# Shaping a minibinder against a polyketide cyclase

The target is a polyketide cyclase from Chloroflexota, or possibly one domain of it.

Target sequence: MPQAQASIVIARDPDRIFAITNDIARWPELFKEYRGARVLSFERDGRFARIEFELTNEEGETWQSWRILDYAKREAIAQRGNPKFPFFYMHLTWTYQPVDGGVLMTWIQDFEMDPKAPVSNEQVLKRMTNHMQSNQEHFKAILEAMPETAL

The site combines an acidic stretch, loops rich in proline and other nonpolar residues, and a helix presenting arginine and histidine. Facing it is a helical minibinder of 85 residues.

Starting binder: MERKFTDEEIEELYELLKEIDENEENRVELKKKFRKRLEEIEKEFTEEDEKELIIVKFFLNMLSFGMPLAELMEEIFADFFKRRR

Structure prediction before any mutation:
Amino acid sequence: MPQAQASIVIARDPDRIFAITNDIARWPELFKEYRGARVLSFERDGRFARIEFELTNEEGETWQSWRILDYAKREAIAQRGNPKFPFFYMHLTWTYQPVDGGVLMTWIQDFEMDPKAPVSNEQVLKRMTNHMQSNQEHFKAILEAMPETAL
Amino acid sequence: MERKFTDEEIEELYELLKEIDENEENRVELKKKFRKRLEEIEKEFTEEDEKELIIVKFFLNMLSFGMPLAELMEEIFADFFKRRR
Repeated sequence: MPQAQASIVIARDPDRIFAITNDIARWPELFKEYRGARVLSFERDGRFARIEFELTNEEGETWQSWRILDYAKREAIAQRGNPKFPFFYMHLTWTYQPVDGGVLMTWIQDFEMDPKAPVSNEQVLKRMTNHMQSNQEHFKAILEAMPETAL
Repeated sequence: MERKFTDEEIEELYELLKEIDENEENRVELKKKFRKRLEEIEKEFTEEDEKELIIVKFFLNMLSFGMPLAELMEEIFADFFKRRR
């Protein structure tokens, strides 16, 4: 089962990092490739929240997605919605483990390419992993540079 | 009757992909140009042109995922249209 995984330590409070990195509307500040992010609904029942949202890339293309937050475990799960092609599926899990000096943020992407796609899982896996690592470096740089009052 | 990419279309699209890879400064506008050209070509395909249409949809959707266009798309495009070896 193809799985891309990347981790990085952010030298900030784990609860603050969990909150800001899951604040969908701020994703254009954190991701290099998103020009816009709009929350369509947010429903929280104590420990869990469900978010429906829309992302806009640099070219102006949009798609919708959902995300579930677990405030007790400091985890987020999400699934790529339509259009799914060229992916058969893509499931995302973000975890946040407190560590000495900060938080270990881990991104896990489980996927398979559609059998009709002209690429293999292996061709995509390496590039996806590199992309995740690059975005995590960007997150770290931004989040560690923010004043404590902006967190 | 099956519609296929012409040699001229292949050359045009391949050169655009190379420009996108090489020109970081204008990459967003070049991606928009590539997408627009693919969408124009797509309109000439029907469901009977399944193989070619799947390739067009692959490239259009890969542009949307925020993944770098990079070597992968150039490799797949070139491999699919090996008439240029």

All structures and binding outcomes here are computed predictions, not measurements. Each mutant is built on the running best, initially the starting binder, and compared with it.

## The acidic stretch and the binder's loop

What happens with alanine in place of binder Arg35, which forms a salt bridge from helix 2 to target Glu61? The mutant ranks far worse. Alanine makes no lasting contact, and packing against target Phe85 and His131 also recedes. The long, positive side chain probably helps hold the wider interface in position.

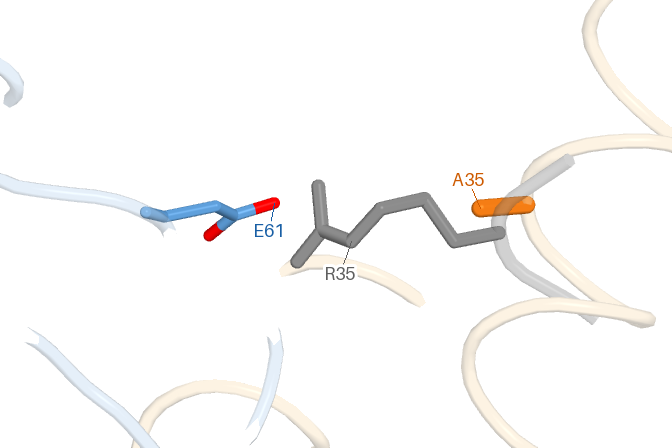
Alanine (orange) in place of binder Arg35 (gray), with target Glu61 (blue). Here and below, any dashes link polar atoms that lie close in one sampled model; the description keeps to bonds found in a majority of the models.

Binder Lys32 touches target Glu59 near the like-charged target Arg35, and binder Lys57 rests on target Phe85. How does the design fare with arginine in place of Lys32 and leucine in place of Lys57? It scores far below the running best. No reliable pose emerges, so contacts cannot show which change is responsible.

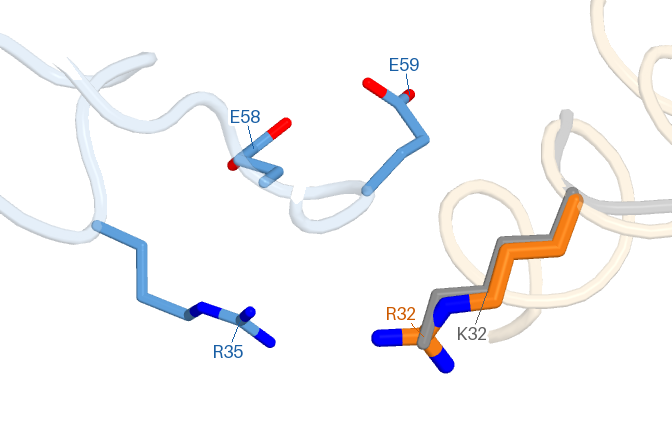
Arginine in place of binder Lys32, overlaid on the earlier pose beside target Arg35, Glu58 and Glu59.

What about leucine in place of Met67, a binder loop residue lying against target Arg127 and Met128? This ranks better and becomes the running best. Leucine touches target Phe87, Arg127 and His131, while nearby binder Phe65 gains target Lys84 and Met90. The branched side chain may seat the loop more snugly in this design.

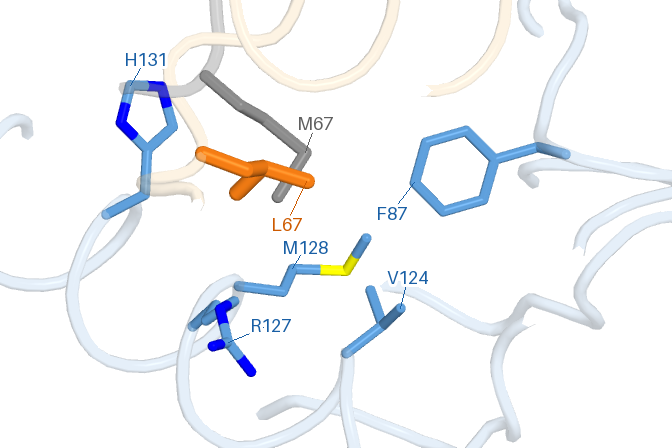
Leucine in place of binder Met67, among target Phe87, Val124, Arg127, Met128 and His131.

## Helices 3 and 4 and the nonpolar loops

Binder Asn61 hydrogen-bonds to the backbone of target Phe85, and binder Glu71 pairs with target Arg127. What follows from tryptophan in place of Asn61 and lysine in place of Glu71? The pair is predicted to be severely damaging. The pose shifts, tryptophan lies on target Pro86 and Phe87, and lysine finds no steady partner. Losing either the hydrogen bond or the salt bridge could explain the drop.

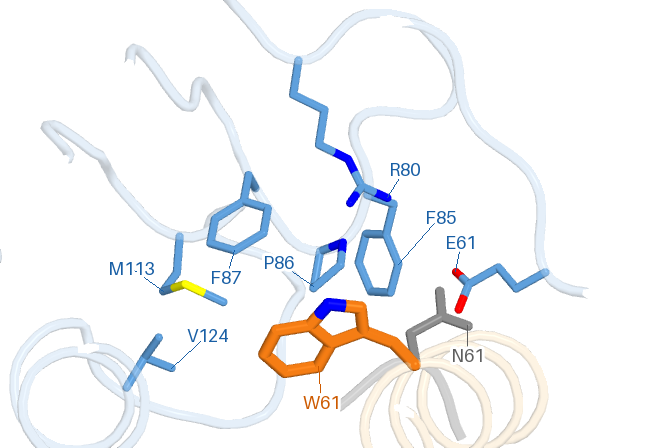
Tryptophan in place of binder Asn61, near target Arg80, Phe85, Pro86 and Phe87.

In helix 3, binder Ile54 touches target Phe85 and Lys116, while binder Met62 only grazes target Pro86 and Arg127. Does valine in place of each alter the ranking? The changes are predicted to be tolerated, ranking about the same, and are not kept. Although the pose shifts, Val54 retains its partners and Val62 has no stable contact, suggesting that little useful packing is lost.

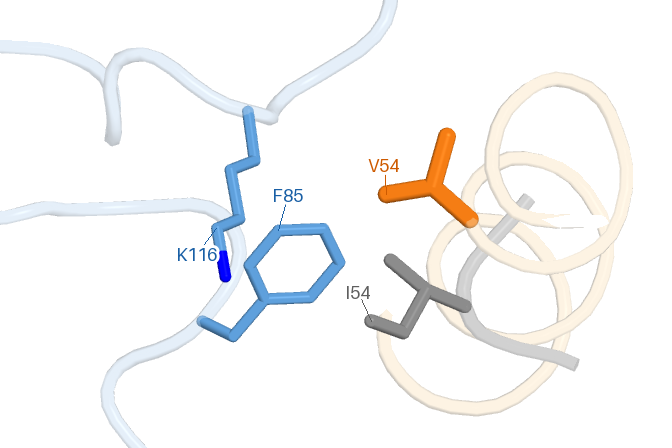
Valine in place of binder Ile54, beside target Phe85 and Lys116.

How does the binder respond to aspartate in place of both the lightly engaged Met62 and Leu72, which sits in helix 4 against target Val119 and Arg127? It ranks far lower and cannot be placed with confidence. Charge is costly to bury beside nonpolar groups, a plausible problem at either position.

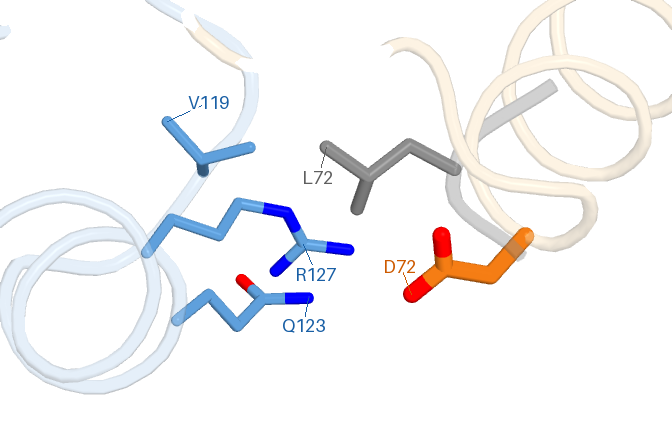
Aspartate in place of binder Leu72, overlaid on the earlier pose with target Val119, Gln123 and Arg127.

Binder Arg35 pairs with target Glu61, and binder Ile76 leans on target Pro118. What comes of aspartate in place of Arg35 and alanine in place of Ile76? The mutant is far inferior by the score, and its pose is uncertain. Repulsion from the acidic stretch and lost nonpolar packing may both contribute.

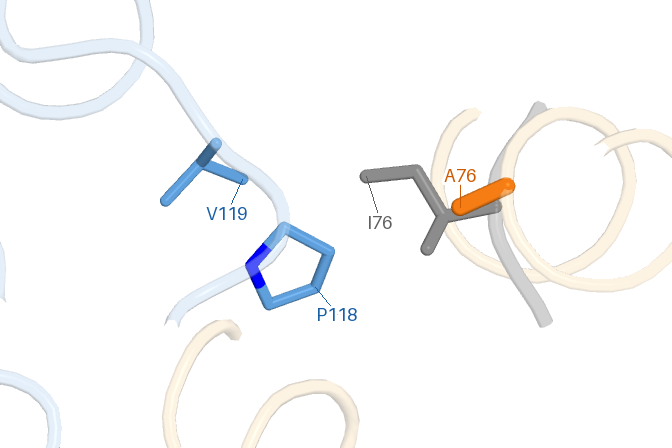
Alanine in place of binder Ile76, overlaid on the earlier pose near target Pro118 and Val119.

## Helix 2 and the central contacts

Binder Lys31 forms a salt bridge with target Glu59, while binder Leu72 touches target Val119 and Arg127. Where does a mutant rank with phenylalanine in place of Lys31 and glutamate in place of Leu72? It ranks lower. Phenylalanine lies against target Glu59 and Glu61, and glutamate pairs with Arg127 but leaves Val119. The new contacts apparently fail to repay the lost lysine bridge and leucine packing.

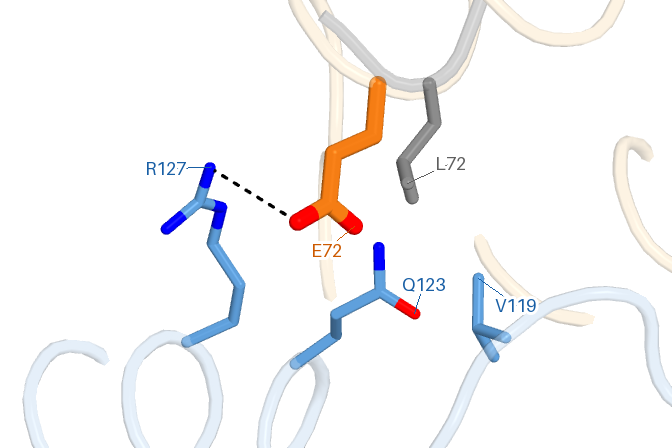
Glutamate in place of binder Leu72, with target Val119, Gln123 and Arg127.

Binder Phe58 nestles among target Phe85, Pro86, Ala117, Pro118 and Val119. What results from methionine in place of Phe58, plus tyrosine in place of Lys31, the partner of target Glu59? The design scores far below the running best. Methionine keeps the same neighbors, and tyrosine touches target Glu59 and Glu61 without a salt bridge. A flexible chain may fill the space less well than a ring, though the lost charge could also matter.

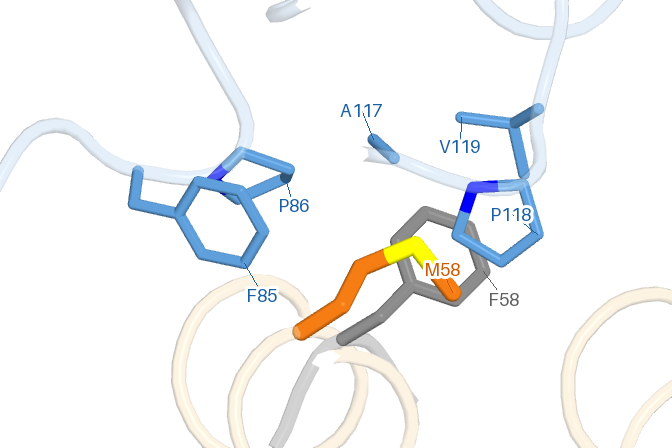
Methionine in place of binder Phe58, among target Phe85, Pro86, Ala117, Pro118 and Val119.

What if tyrosine in place of binder Lys32, which touches target Glu59, accompanies tryptophan in place of Asn61, which bonds to target Phe85? This mutant ranks worse. Tyrosine makes no lasting contact, and tryptophan again meets target Pro86 and Phe87 in a shifted pose. Both mutants carrying this tryptophan lose the backbone hydrogen bond, suggesting that it matters, although neither isolates the change.

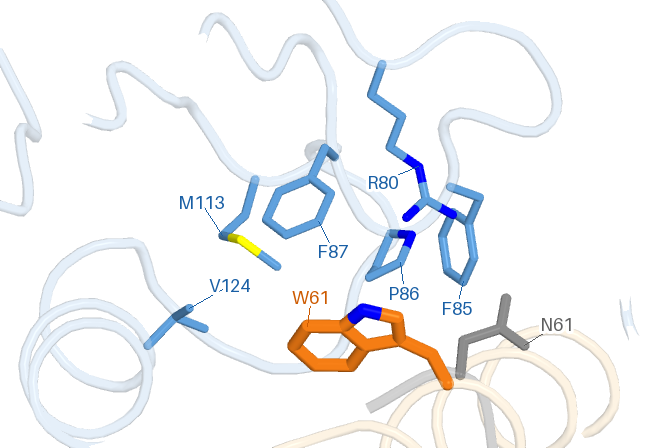
Tryptophan in place of binder Asn61, with target Phe85, Pro86, Phe87, Met113 and Val124.

How does histidine do in place of binder Arg35, the salt-bridge partner of target Glu61? It is inferior by the score. Histidine still touches Glu61 and hydrogen-bonds to it. Being shorter and mostly uncharged, it probably replaces only part of what arginine supplies, which fits the larger loss with alanine.

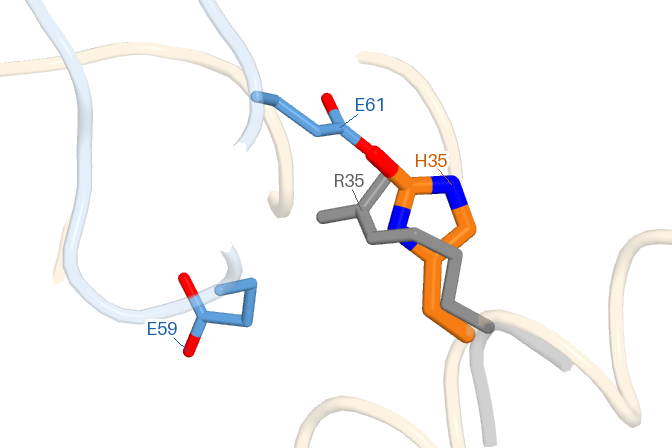
Histidine in place of binder Arg35, beside target Glu59 and Glu61.

## Along the target's helix

Binder Leu72 rests on target Val119 and Arg127, whereas its neighbor Met73 has no regular partner on the target. What is the effect of phenylalanine in place of Leu72 and leucine in place of Met73? The pair is predicted to be advantageous, and both changes enter the running best. Phenylalanine keeps the old partners and adds target Gln123, while Leu73 stays unengaged. Broader packing by the ring is a likely reason, though leucine could help within the binder.

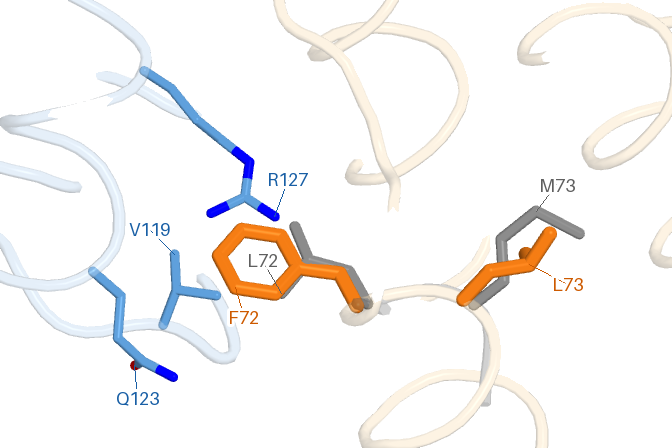
Phenylalanine and leucine in place of binder Leu72 and Met73, with target Val119, Gln123 and Arg127.

In the binder's loop, Pro68 and Leu69 both hydrogen-bond through their backbones to target Arg127. How do glutamate in place of Pro68 and tyrosine in place of Leu69 perform? They score below the running best. Tyrosine reaches target His131, but glutamate holds no contact and those hydrogen bonds disappear. Proline's rigidity may help aim the backbone at the arginine.

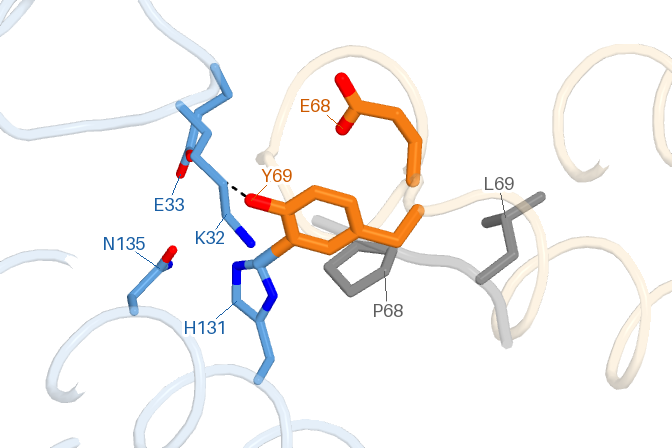
Glutamate and tyrosine in place of binder Pro68 and Leu69, with the old binder overlaid on the new pose near target Lys32, Glu33, His131 and Asn135.

## Helix 3 and its flanks

Binder Ile55 touches target Pro118, and binder Lys57 now just brushes target Phe85. What happens with valine in place of Ile55 and glutamate in place of Lys57? The mutant ranks higher and becomes the running best. Valine keeps Pro118, and glutamate settles against Phe85. Helix 2 also rearranges its salt bridges: binder Arg27 and Lys31 pair with target Glu58, and binder Arg35 with target Glu59. The gain may lie in this network, but neither change can be credited alone.

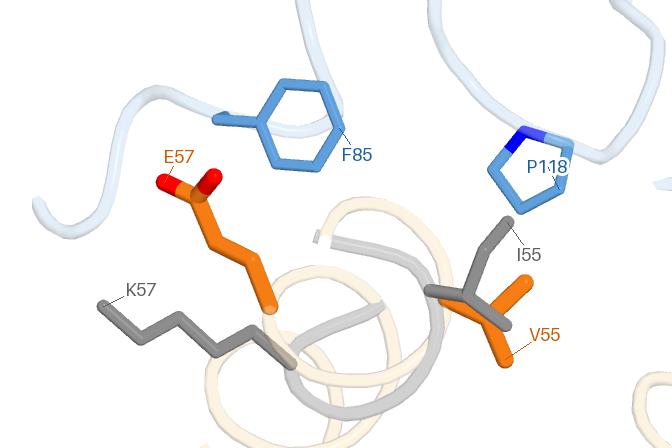
Valine and glutamate in place of binder Ile55 and Lys57, beside target Phe85 and Pro118.

With binder Glu57 against target Phe85 and binder Glu71 paired with target Arg127, what do leucine in place of Glu57 and aspartate in place of Glu71 bring? The mutant ranks far worse, without a dependable pose. Aspartate may be too short for the bridge, but leucine at 57 also appears in an earlier steep drop, so the cause stays open.

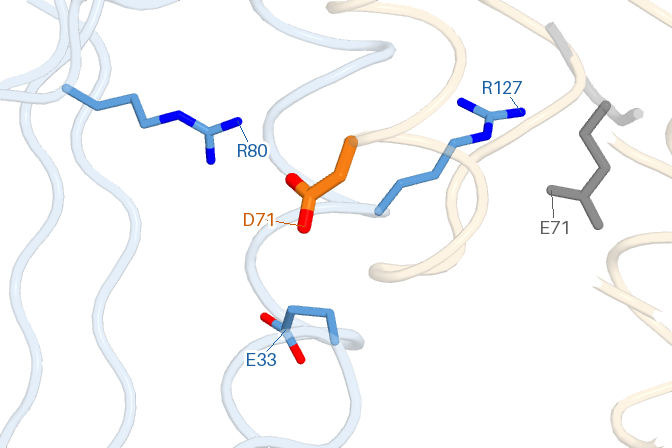
Aspartate in place of binder Glu71, overlaid on the earlier pose with target Glu33, Arg80 and Arg127.

Binder Phe65 lies among target Arg80, Pro83, Phe87 and Met90. How does asparagine in place of Phe65 fare alongside glutamine in place of Glu71, the partner of target Arg127? The combination is predicted to be damaging. Asparagine only skims target Trp63 and Arg80, and glutamine has no steady contact. Lost aromatic packing, the lost salt bridge or both probably account for it.

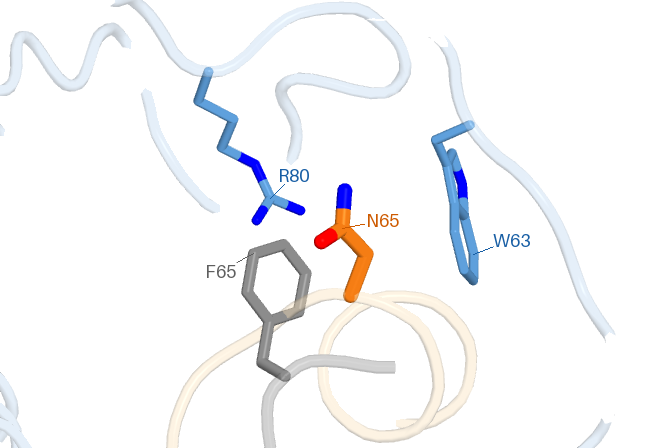
Asparagine in place of binder Phe65, with the old binder overlaid on the new pose near target Trp63 and Arg80.

On helix 2, binder Val28 touches target Glu58 and binder Arg35 pairs with target Glu59. What about arginine in place of Val28 and tyrosine in place of Arg35? This ranks lower. The new arginine hydrogen-bonds to the Glu58 backbone but approaches the target's own Arg35, while tyrosine merely rests on Glu59. Charge repulsion and the missing bridge are both plausible costs.

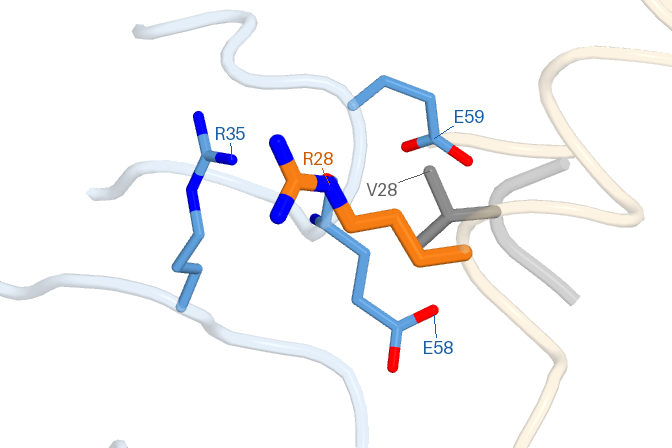
Arginine in place of binder Val28, near target Arg35, Glu58 and Glu59.

Binder Leu67 now touches only target His131. What does restoring methionine in place of Leu67 do? The mutant scores about level with the running best, and leucine stays. Methionine reaches target Arg127, Met128 and His131 without a resulting gain, so leucine's earlier advantage seems to depend on its surroundings.

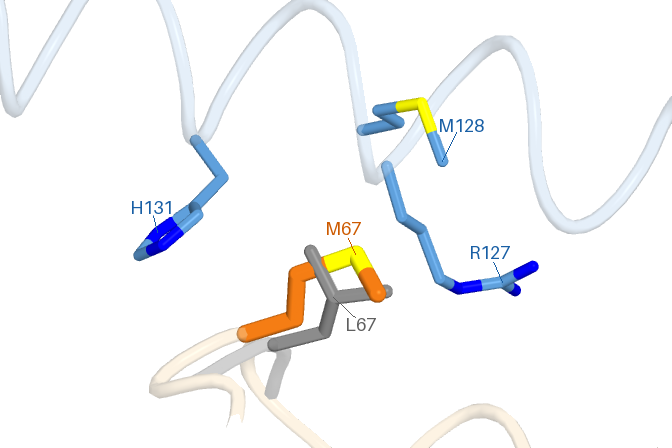
Methionine in place of binder Leu67, with target Arg127, Met128 and His131.

Binder Glu57 and Met62 rest on target Phe85 and Pro86, respectively. What follows from tryptophan in place of Glu57 and isoleucine in place of Met62? The design is far inferior by the score, and no trustworthy pose is available to explain why. Since valine at 62 is tolerated in an earlier mutant, the bulky tryptophan is the likelier cause, though this is unproven.

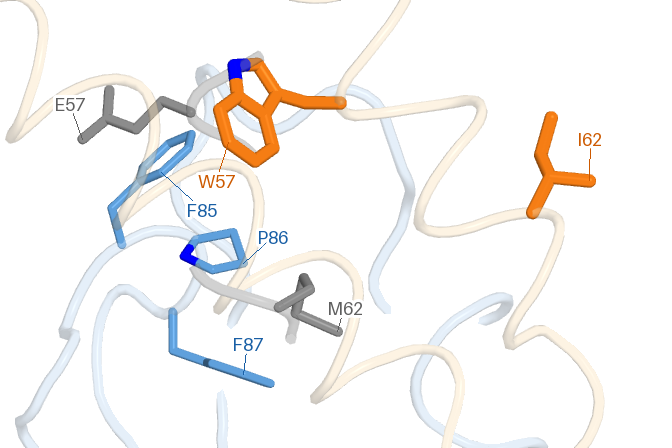
Tryptophan and isoleucine in place of binder Glu57 and Met62, overlaid on the earlier pose beside target Phe85, Pro86 and Phe87.

## The whole interface

The best design overall carries valine in place of Ile55, glutamate in place of Lys57, leucine in place of Met67, phenylalanine in place of Leu72 and leucine in place of Met73. It ranks far better than the starting binder, and its interface is predicted with confidence.

Final binder: MERKFTDEEIEELYELLKEIDENEENRVELKKKFRKRLEEIEKEFTEEDEKELIVVEFFLNMLSFGLPLAEFLEEIFADFFKRRR

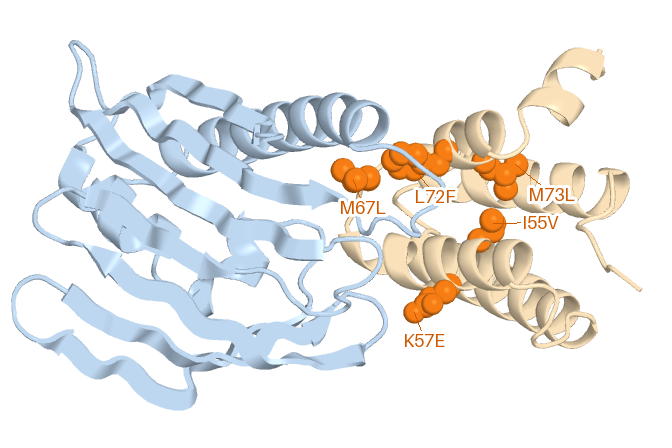
The final complex, with the target pale blue, the binder pale orange and side chains that differ from the start as orange spheres.

The predictions favor an aromatic center. Binder Phe58 covers target Pro86, Pro118 and Val119, binder Phe65 lies by target Phe87 and Met90, and binder Phe72 spans target Val119 and the helix bearing Arg127. Nonpolar side chains at binder positions 54, 55, 67 and 76 surround them, with leucine or methionine serving at 67 in the final design. The binder's small, polar Asn61 bonds to the backbone of target Phe85.

On the flanks, the predictions favor complementary charge: binder Arg27, Lys31 and Arg35 facing the target's acidic stretch, and binder Glu71 and Glu75 facing target Arg127. The clearest change to avoid is replacing binder Arg35, where single changes lower the ranking. Paired changes argue more tentatively against removing the binder's rings at 58 and 65, its charges at 31 and 71, or its Pro68. They also disfavor acids at 62 or 72, tryptophan at 61, and leucine or tryptophan at 57.